Student: The target is a helix-turn-helix transcriptional regulator from Microbacteriaceae, possibly just one domain of it: MSAPIKPMLMLEPPRRQKTFMGLLTPVQAARSIGVSVPELDAMRVAGNGPAAFALTSRVVRYSPAEVAAWKASQVAS

The starting binder is an antibody Fv, with heavy (HC) and light (LC) chains each numbered sequentially: VH: QVQLQESGPELVKPGASVKISCKASGYTFTDSLMSWVKQSNGKSLEWIGIIMPFFGKANYNQKFKGKATLTVDQASSTAYMQLNSLTSEDSAVYYCVRGLYGYRAFDYWGQGTTLTVSS VL: DIVLTQSPSSIYASLGERVTLTCKASQDIKNYLNWFQQKPGKSPKTLIYRASRLKDGVPSRFSGGGSGQDYSLTISSLEFEDIGIYYCLQTSSRPYTFGGGTRLEIK

Folding the sequences together gives this model.
């Protein structure tokens, strides 16, 4: 075992890392699932992307756990 | 630079097993998927299965269940495919290929591992 | 299983010519189609994914199109380096399946 799990997507990041309250930005989440940010947004609106968290009416974030659950569902189906 | 480096060619006898490795570099191994593909006679391509490196969970083409076993070692960013009970029909070139979740793309291919099963 | 039928099986074309390859699926694959090129003795190189998205580093003379069951790959101006076999691959439904390939040769 050479590395711990999920270093880039920060499932457990300290506050000085690039996540807010342990959540991923749209850029980070899009990178994690291999799409563009506009595509991730379209998936969210259509209801077929990772579950999102609205911090404000204009600010969306993604939990690492929800992104991981979404990934798991993509291969299982 | 995304790279997938497979292990070298294998010459084996019928009935044996072989384990092919695929070392990934240039990206976060657990962010993507890994598929394995068989190419027979330089043309016929078949998908063997796919593994999620983060979860270690694999899904197989029914044709290859019992023949192939997919595993990963997250620590070394390496995917493995074991092929069992080899016959001459298993002689082929085997590729690992990175898969993306969102687009379902196969975007980077290994260099291929030639397997020759000779009686 | 979804069957992908590629046509033509071979293309014999001149340098600078516009070339179009076709991949027809036995059912709607919702644009989950990949195109890749394989040169003799080499590993595959992906050109297009999601039917029309050009992979980074692939020359802009390559483009992909189509939807539903009918997909195409176009080379706007054929070059010597484009010789090889072109395959389509669907990732809409498991098992994932490949077309039989189109061989591209230059006159």
């Amino acid at each position: 075992m050479s590395a711990p799990i999920k270093p880039m997507l920060m499932l457990e990041p300290p506050r000085r890392q690039k996540t807010f309250m342990g959540l991923l930005t749209p850029v980070q989440a899009a990178r994690s699932i291999g799409v563009s940010v506009p595509e991730l947004d379209a998936m969210r609106v259509a209801g077929n992307g990772p579950a999102a968290f609205a911090l404000t009416s204009r600010v969306v974030r993604y939990s690492p756990a929800e992104v991981a659950a979404w990934k798991a569902s993509q291969v299982a189906s | 630079q995304v790279q997938l480096q497979e292990s070298g060619p294998e010459l084996v006898k019928p009935g044996a097993s072989v384990k092919i490795s695929c070392k990934a570099s240039g990206y976060t191994f657990t962010d993507s998927l890994m598929s394995w593909v068989k190419q027979s006679n330089g043309k016929s391509l078949e998908w063997i299965g796919i593994i999620m490196p983060f979860f270690g969970k694999a899904n197989y083409n029914q044709k290859f269940k019992g023949k192939a076993t997919l595993t990963v070692d997250q620590a070394s960013s390496t995917a493995y495919m074991q092929l069992n009970s080899l016959t001459s029909e298993d002689s082929a070139v085997y590729y690992c290929v990175r898969g993306l979740y969102g687009y379902r793309a196969f975007d980077y291919w290994g260099q291929g591992t030639t397997l020759t099963v000779s009686s | 299983d979804i069957v992908l039928t590629q046509s033509p099986s071979s293309i014999y074309a001149s340098l600078g010519e516009r070339v179009t390859l076709t991949c027809k699926a036995s059912q709607d694959i919702k644009n989950y189609l990949n195109w890749f090129q394989q040169k003799p003795g080499k590993s595959p190189k992906t050109l297009i994914y999601r039917a029309s998205r050009l992979k980074d580093g692939v020359p802009s003379r390559f483009s992909g199109g189509g939807s539903g069951q009918d997909y195409s790959l176009t080379i706007s101006s054929l070059e010597f380096e484009d010789i090889g076999i072109y395959y389509c691959l669907q990732t809409s439904s498991r098992p994932y399946t490949f077309g039989g390939g189109t061989r591209l040769e230059i006159k």

Where do they meet?

Tutor: Mainly around target Arg31 to Glu39 and Trp70 to Ser77, two stretches of helix and loop. Every structure and outcome here is a computed prediction, not a measurement.

Student: Are HC phenylalanine 55 to tyrosine, tyrosine 101 to phenylalanine and glycine 102 to serine favourable together?

Tutor: They are predicted to be unfavourable. In the starting design, Phe55 in CDR-H2 rests on target Ala68 and Ala72. In CDR-H3, Tyr101 lies against target Ile33, Trp70 and Lys71, while Gly102 hydrogen-bonds to Ile33, backbone to backbone. The variant has no reliable placement, and no single mutation can be blamed.

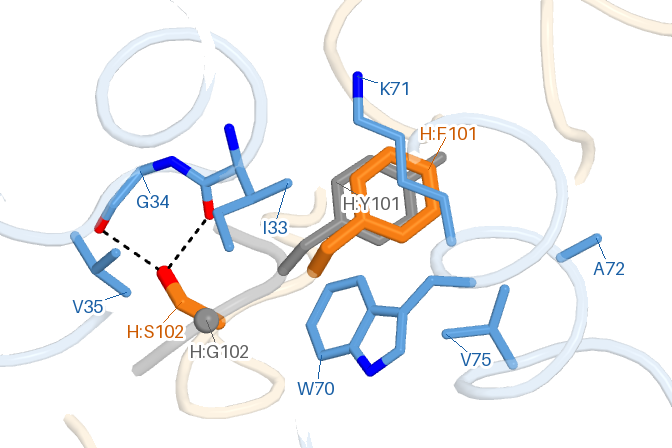
HC tyrosine 101 to phenylalanine and glycine 102 to serine near target Ile33, Trp70 and Lys71, with old side chains gray, new ones orange and the target blue. Dashes in these pictures mark polar contacts in a single prediction; the text goes by what most predictions agree on, which may be fewer bonds.

Student: What does HC tyrosine 101 to leucine alone do to predicted affinity?

Tutor: It lowers predicted affinity, and the binding position becomes uncertain. Leucine probably cannot reproduce the ring's fit against target Ile33, Trp70 and Lys71.

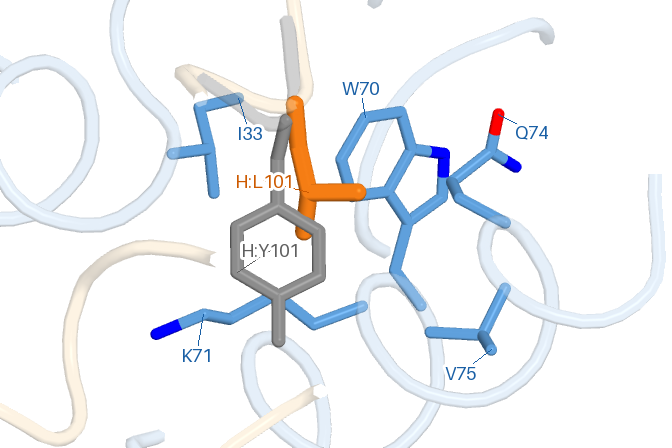
HC tyrosine 101 to leucine beside target Ile33, Trp70 and Lys71.

Student: Is the target expected to be bound less tightly after LC arginine 94 to leucine?

Tutor: No, more tightly in the prediction, making this the running best. Arg94 in CDR-L3 hydrogen-bonds to the backbone of target Val75, Ala76 and Ser77 and packs against Val75. Leucine only grazes Val75 and Ser77, but HC Asn59 gains a hydrogen bond to Val75's backbone. Perhaps a smaller, uncharged residue lets the target's tail settle better.

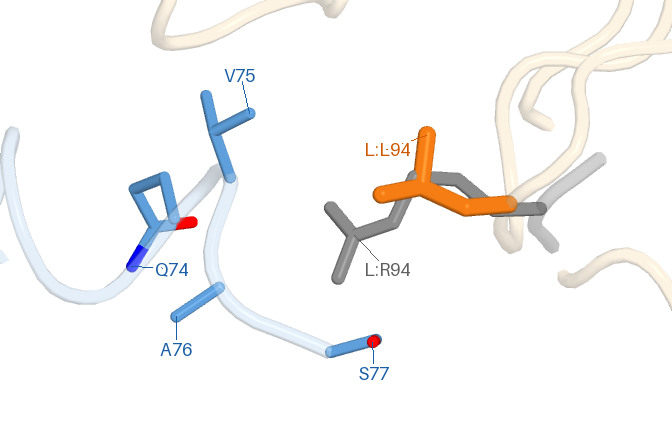
LC arginine 94 to leucine beside target Val75, Ala76 and Ser77.

Student: Is combining HC methionine 52 to glutamate, phenylalanine 55 to asparagine and tyrosine 103 to phenylalanine deleterious?

Tutor: No, it is modelled as advantageous, and all three carry forward. In CDR-H2, Glu52 only brushes target Val75, where methionine packs, and Asn55 gives up the alanine contacts. Phe103 in CDR-H3 keeps target Val35 and Glu39 but loses Gly34 and the hydrogen bonds to Ser36.

HC Tyr101 gains target Val75, while HC Leu33 and Asn59 lose their hold on it, and HC Asp31 loses its salt bridge to target Lys71. These changes, mostly losses, do not explain the gain.

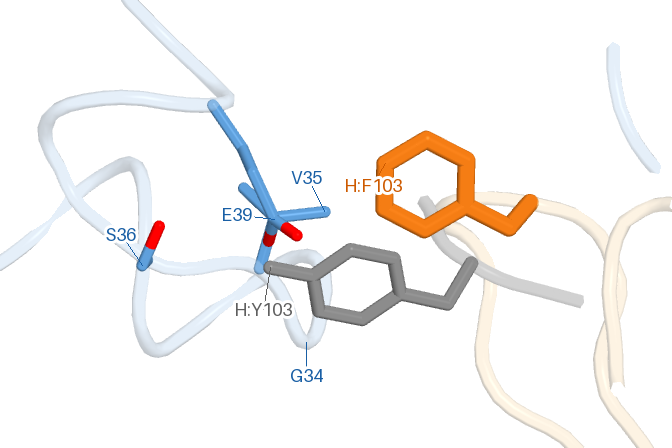
HC tyrosine 103 to phenylalanine near target Val35, Ser36 and Glu39.

Student: Which is predicted to bind more strongly, the running best or a variant with HC glutamate 52 to tyrosine, HC arginine 104 to leucine and LC tyrosine 32 to aspartate?

Tutor: The running best, by a large predicted margin. Its Arg104 in CDR-H3 hydrogen-bonds to and lies against target Gln74, which LC Tyr32 also skims, while HC Glu52 skims target Val75. The variant finds no convincing position. Disturbing both partners of Gln74 may contribute, as may the bulk at HC 52.

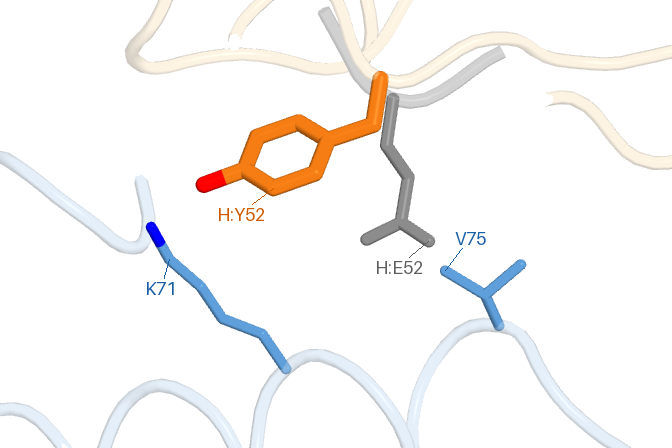
HC glutamate 52 to tyrosine, overlaid on the earlier pose near target Lys71 and Val75.

Student: Are HC aspartate 31 to glutamine, tyrosine 101 to glutamate and arginine 104 to serine favourable together?

Tutor: Strongly unfavourable, by prediction, with no dependable pose. The original residues touch target Ser32 (Asp31), Ile33, Lys71 and Val75 (Tyr101), and Gln74 (Arg104). Glutamate puts charge on a largely hydrophobic patch and serine has little reach, though their effects cannot be separated.

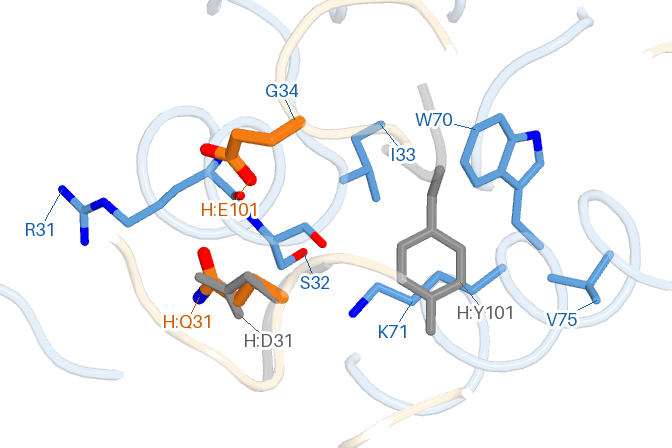
HC tyrosine 101 to glutamate and aspartate 31 to glutamine, overlaid on the earlier pose near target Ser32, Ile33 and Lys71.

Student: How does HC leucine 33 to isoleucine affect modelled affinity?

Tutor: It raises computed affinity and joins the running best. This CDR-H1 position goes from grazing target Val75 to packing against it. HC Ile50 also gains Val75, and HC Leu100 gains target Gly34. Branching closer to the backbone seems to improve the hydrophobic fit.

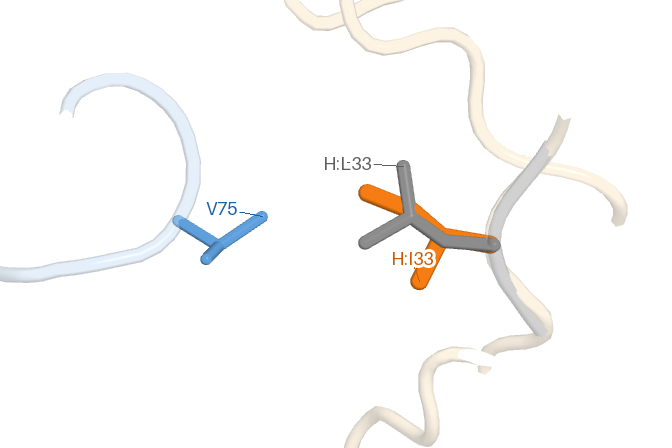
HC leucine 33 to isoleucine beside target Val75.

Student: Is HC tyrosine 101 to tryptophan expected to loosen binding?

Tutor: Yes, predicted binding is far weaker. Tryptophan keeps target Ile33, Lys71 and Val75 and adds Trp70, so the contacts alone do not explain it. With leucine also losing, the site seems to need tyrosine's particular shape, or perhaps its hydroxyl.

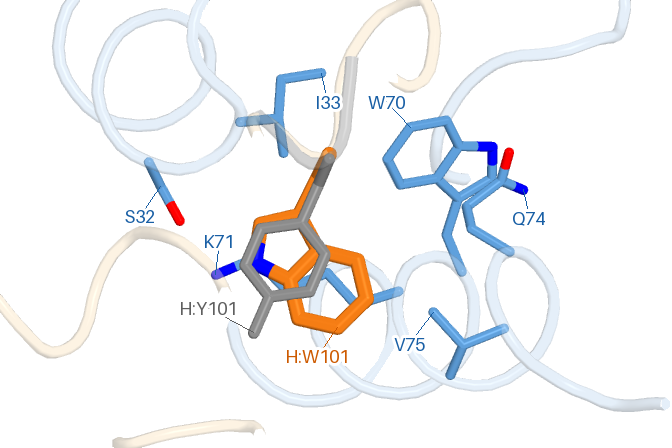
HC tyrosine 101 to tryptophan among target Ile33, Trp70, Lys71 and Val75.

Student: Is LC arginine 53 to lysine deleterious?

Tutor: No, it is predicted to be neutral, so arginine stays. Either residue at this CDR-L2 position forms a salt bridge with target Glu39, suggesting that the positive charge suffices.

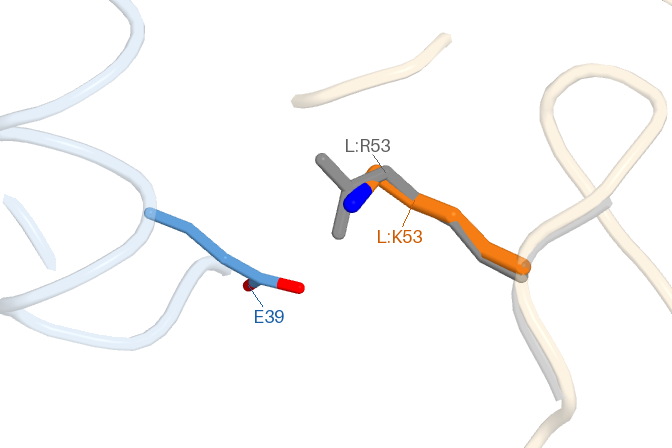
LC arginine 53 to lysine opposite target Glu39.

Student: How does combining HC aspartate 31 to asparagine, isoleucine 50 to leucine and phenylalanine 54 to isoleucine rank against the running best?

Tutor: The variant appears stronger in the model, and all three are kept. Asn31 in CDR-H1 retains target Ser32 and adds a hydrogen bond to target Arg31's backbone. Leu50 has less contact with target Val75 than isoleucine, and neither residue at 54 makes steady contact. Asparagine's amide can donate a hydrogen bond where aspartate cannot, a plausible but unisolated cause.

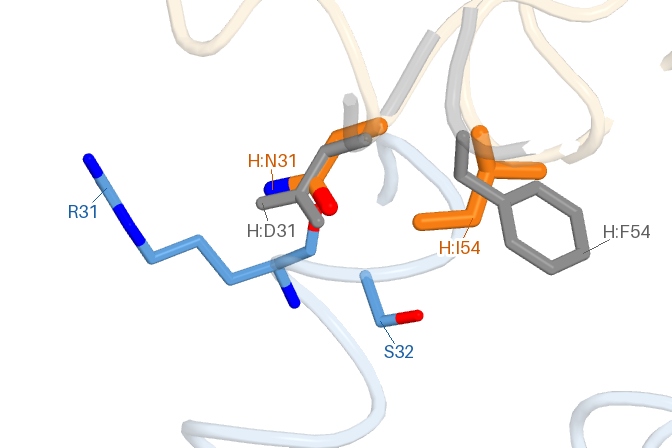
HC aspartate 31 to asparagine and phenylalanine 54 to isoleucine, with target Arg31 and Ser32.

Student: Is LC lysine 55 to histidine favourable or unfavourable?

Tutor: Neither; it looks neutral in the prediction and is not kept. Both side chains at this CDR-L2 position lack lasting contact with the target.

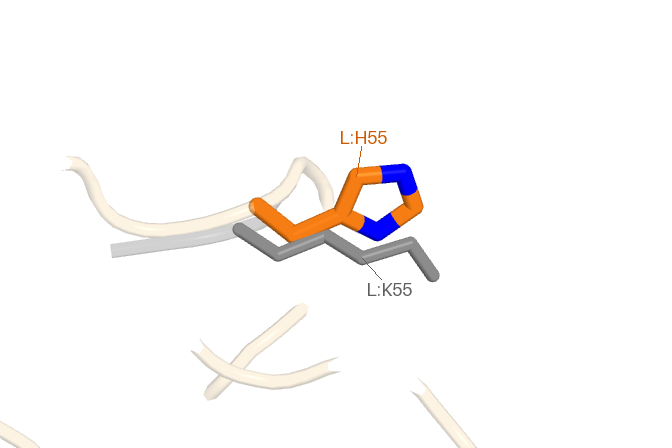
LC lysine 55 to histidine, with no target residue close enough to draw.

Student: What does LC tyrosine 32 to threonine do to computed affinity?

Tutor: Predicted affinity falls. Tyrosine in CDR-L1 lightly touches target Gln74, and threonine loses that contact, although HC Glu52 now packs against target Val75. The ring may matter more than its light touch suggests, perhaps by supporting neighbouring loops.

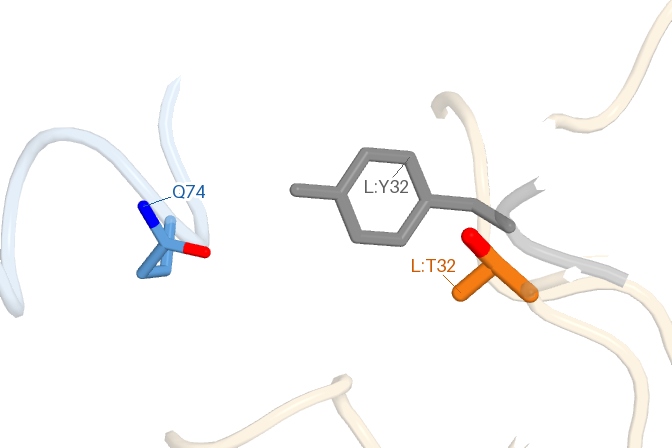
LC tyrosine 32 to threonine near target Gln74.

Student: Is the target predicted to be held less tightly after HC asparagine 31 to aspartate, HC glycine 102 to proline and LC leucine 94 to phenylalanine?

Tutor: Yes, much less tightly by prediction, and no clear binding position emerges. In the running best, Asn31 bonds to target Arg31, Gly102 to target Ile33, and Leu94 rests on target Ser77. Proline is a natural suspect, since it lacks a backbone NH and restricts the loop, but it is not tested alone.

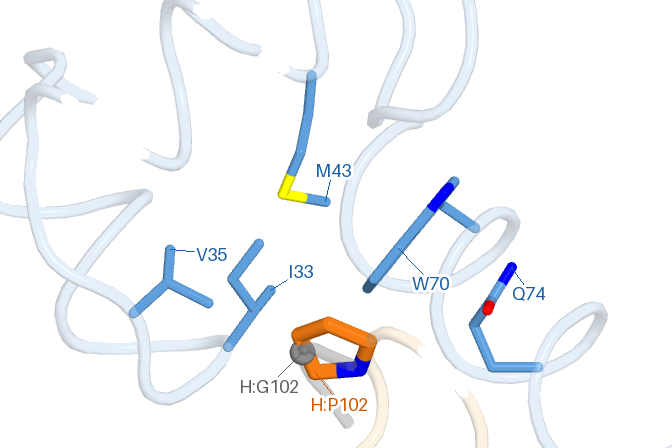
HC glycine 102 to proline near target Ile33 and Val35.

Student: Is LC tyrosine 32 to aspartate deleterious on its own?

Tutor: Yes, it is computed to be deleterious. Like threonine, aspartate loses the touch on target Gln74. With both small replacements losing, the missing ring is a likelier cause than charge alone.

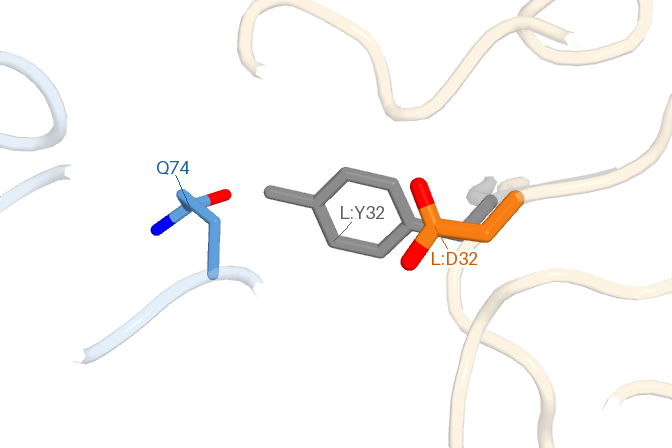
LC tyrosine 32 to aspartate near target Gln74.

Student: How does LC arginine 53 to lysine rank against the present running best?

Tutor: Their predicted binding looks equivalent. The salt bridge to target Glu39 again survives, and arginine remains.

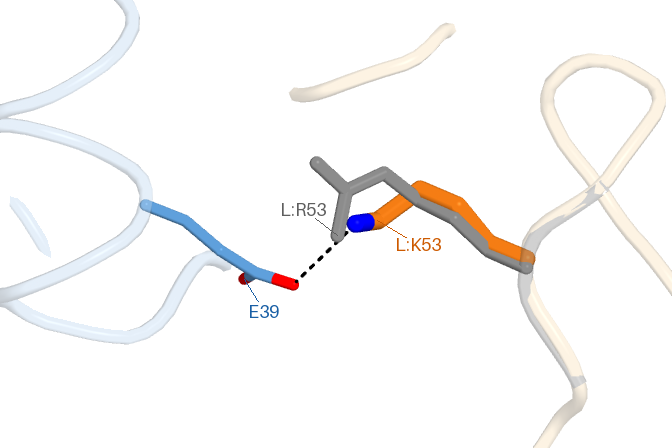
LC arginine 53 to lysine beside target Glu39.

Student: Is HC serine 32 to glycine favourable?

Tutor: It is modelled as neutral, so serine stays. Neither residue at this CDR-H1 position steadily touches the target. Neighbouring HC Ile33 loses its packing on target Val75, without evident cost.

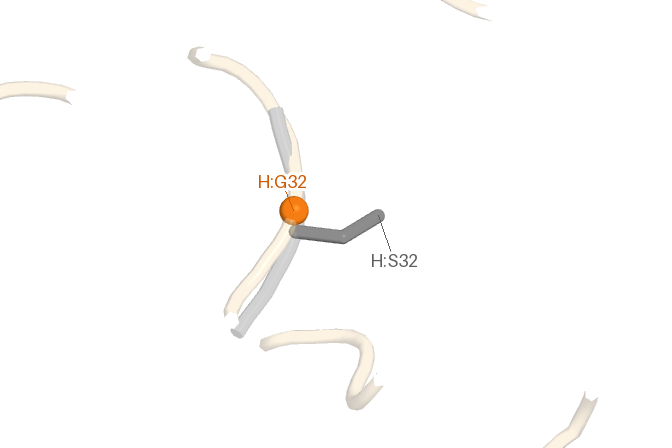
HC serine 32 to glycine, with no target residue near enough to show.

Student: Which design is best overall?

Tutor: The one with HC Asn31, Ile33, Leu50, Glu52, Ile54, Asn55 and Phe103, plus LC Leu94. Its predicted binding is far better than the starting design's, though confidence in the interface is only moderate. Its sequence is: VH: QVQLQESGPELVKPGASVKISCKASGYTFTNSIMSWVKQSNGKSLEWIGLIEPINGKANYNQKFKGKATLTVDQASSTAYMQLNSLTSEDSAVYYCVRGLYGFRAFDYWGQGTTLTVSS VL: DIVLTQSPSSIYASLGERVTLTCKASQDIKNYLNWFQQKPGKSPKTLIYRASRLKDGVPSRFSGGGSGQDYSLTISSLEFEDIGIYYCLQTSSLPYTFGGGTRLEIK

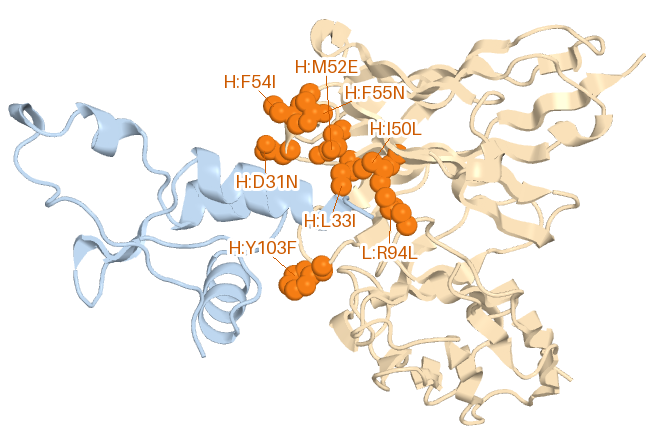
The final complex, with the target pale blue, the binder pale orange and side chains that differ from the start as orange spheres.

Student: What does this target want from a binder?

Tutor: The predictions favor an interface centred on CDR-H3: Tyr101 against target Ile33 and Lys71, Gly102 bonding to Ile33's backbone, Phe103 over Val35 and Glu39, and Arg104 engaging Gln74. The evidence is firmest for Tyr101, since the others change only in combinations.

Around that core, they favor isoleucine at HC 33 for target Val75, leucine at LC 94 by target Ser77, tyrosine at LC 32 near target Gln74, and probably asparagine at HC 31 for target Arg31's backbone. At LC 53, arginine or lysine suits target Glu39.

They argue against leucine or tryptophan at HC 101, small polar residues at LC 32 and, less certainly, replacing HC Gly102 or Arg104. Extra contacts alone are no guarantee of better predicted binding.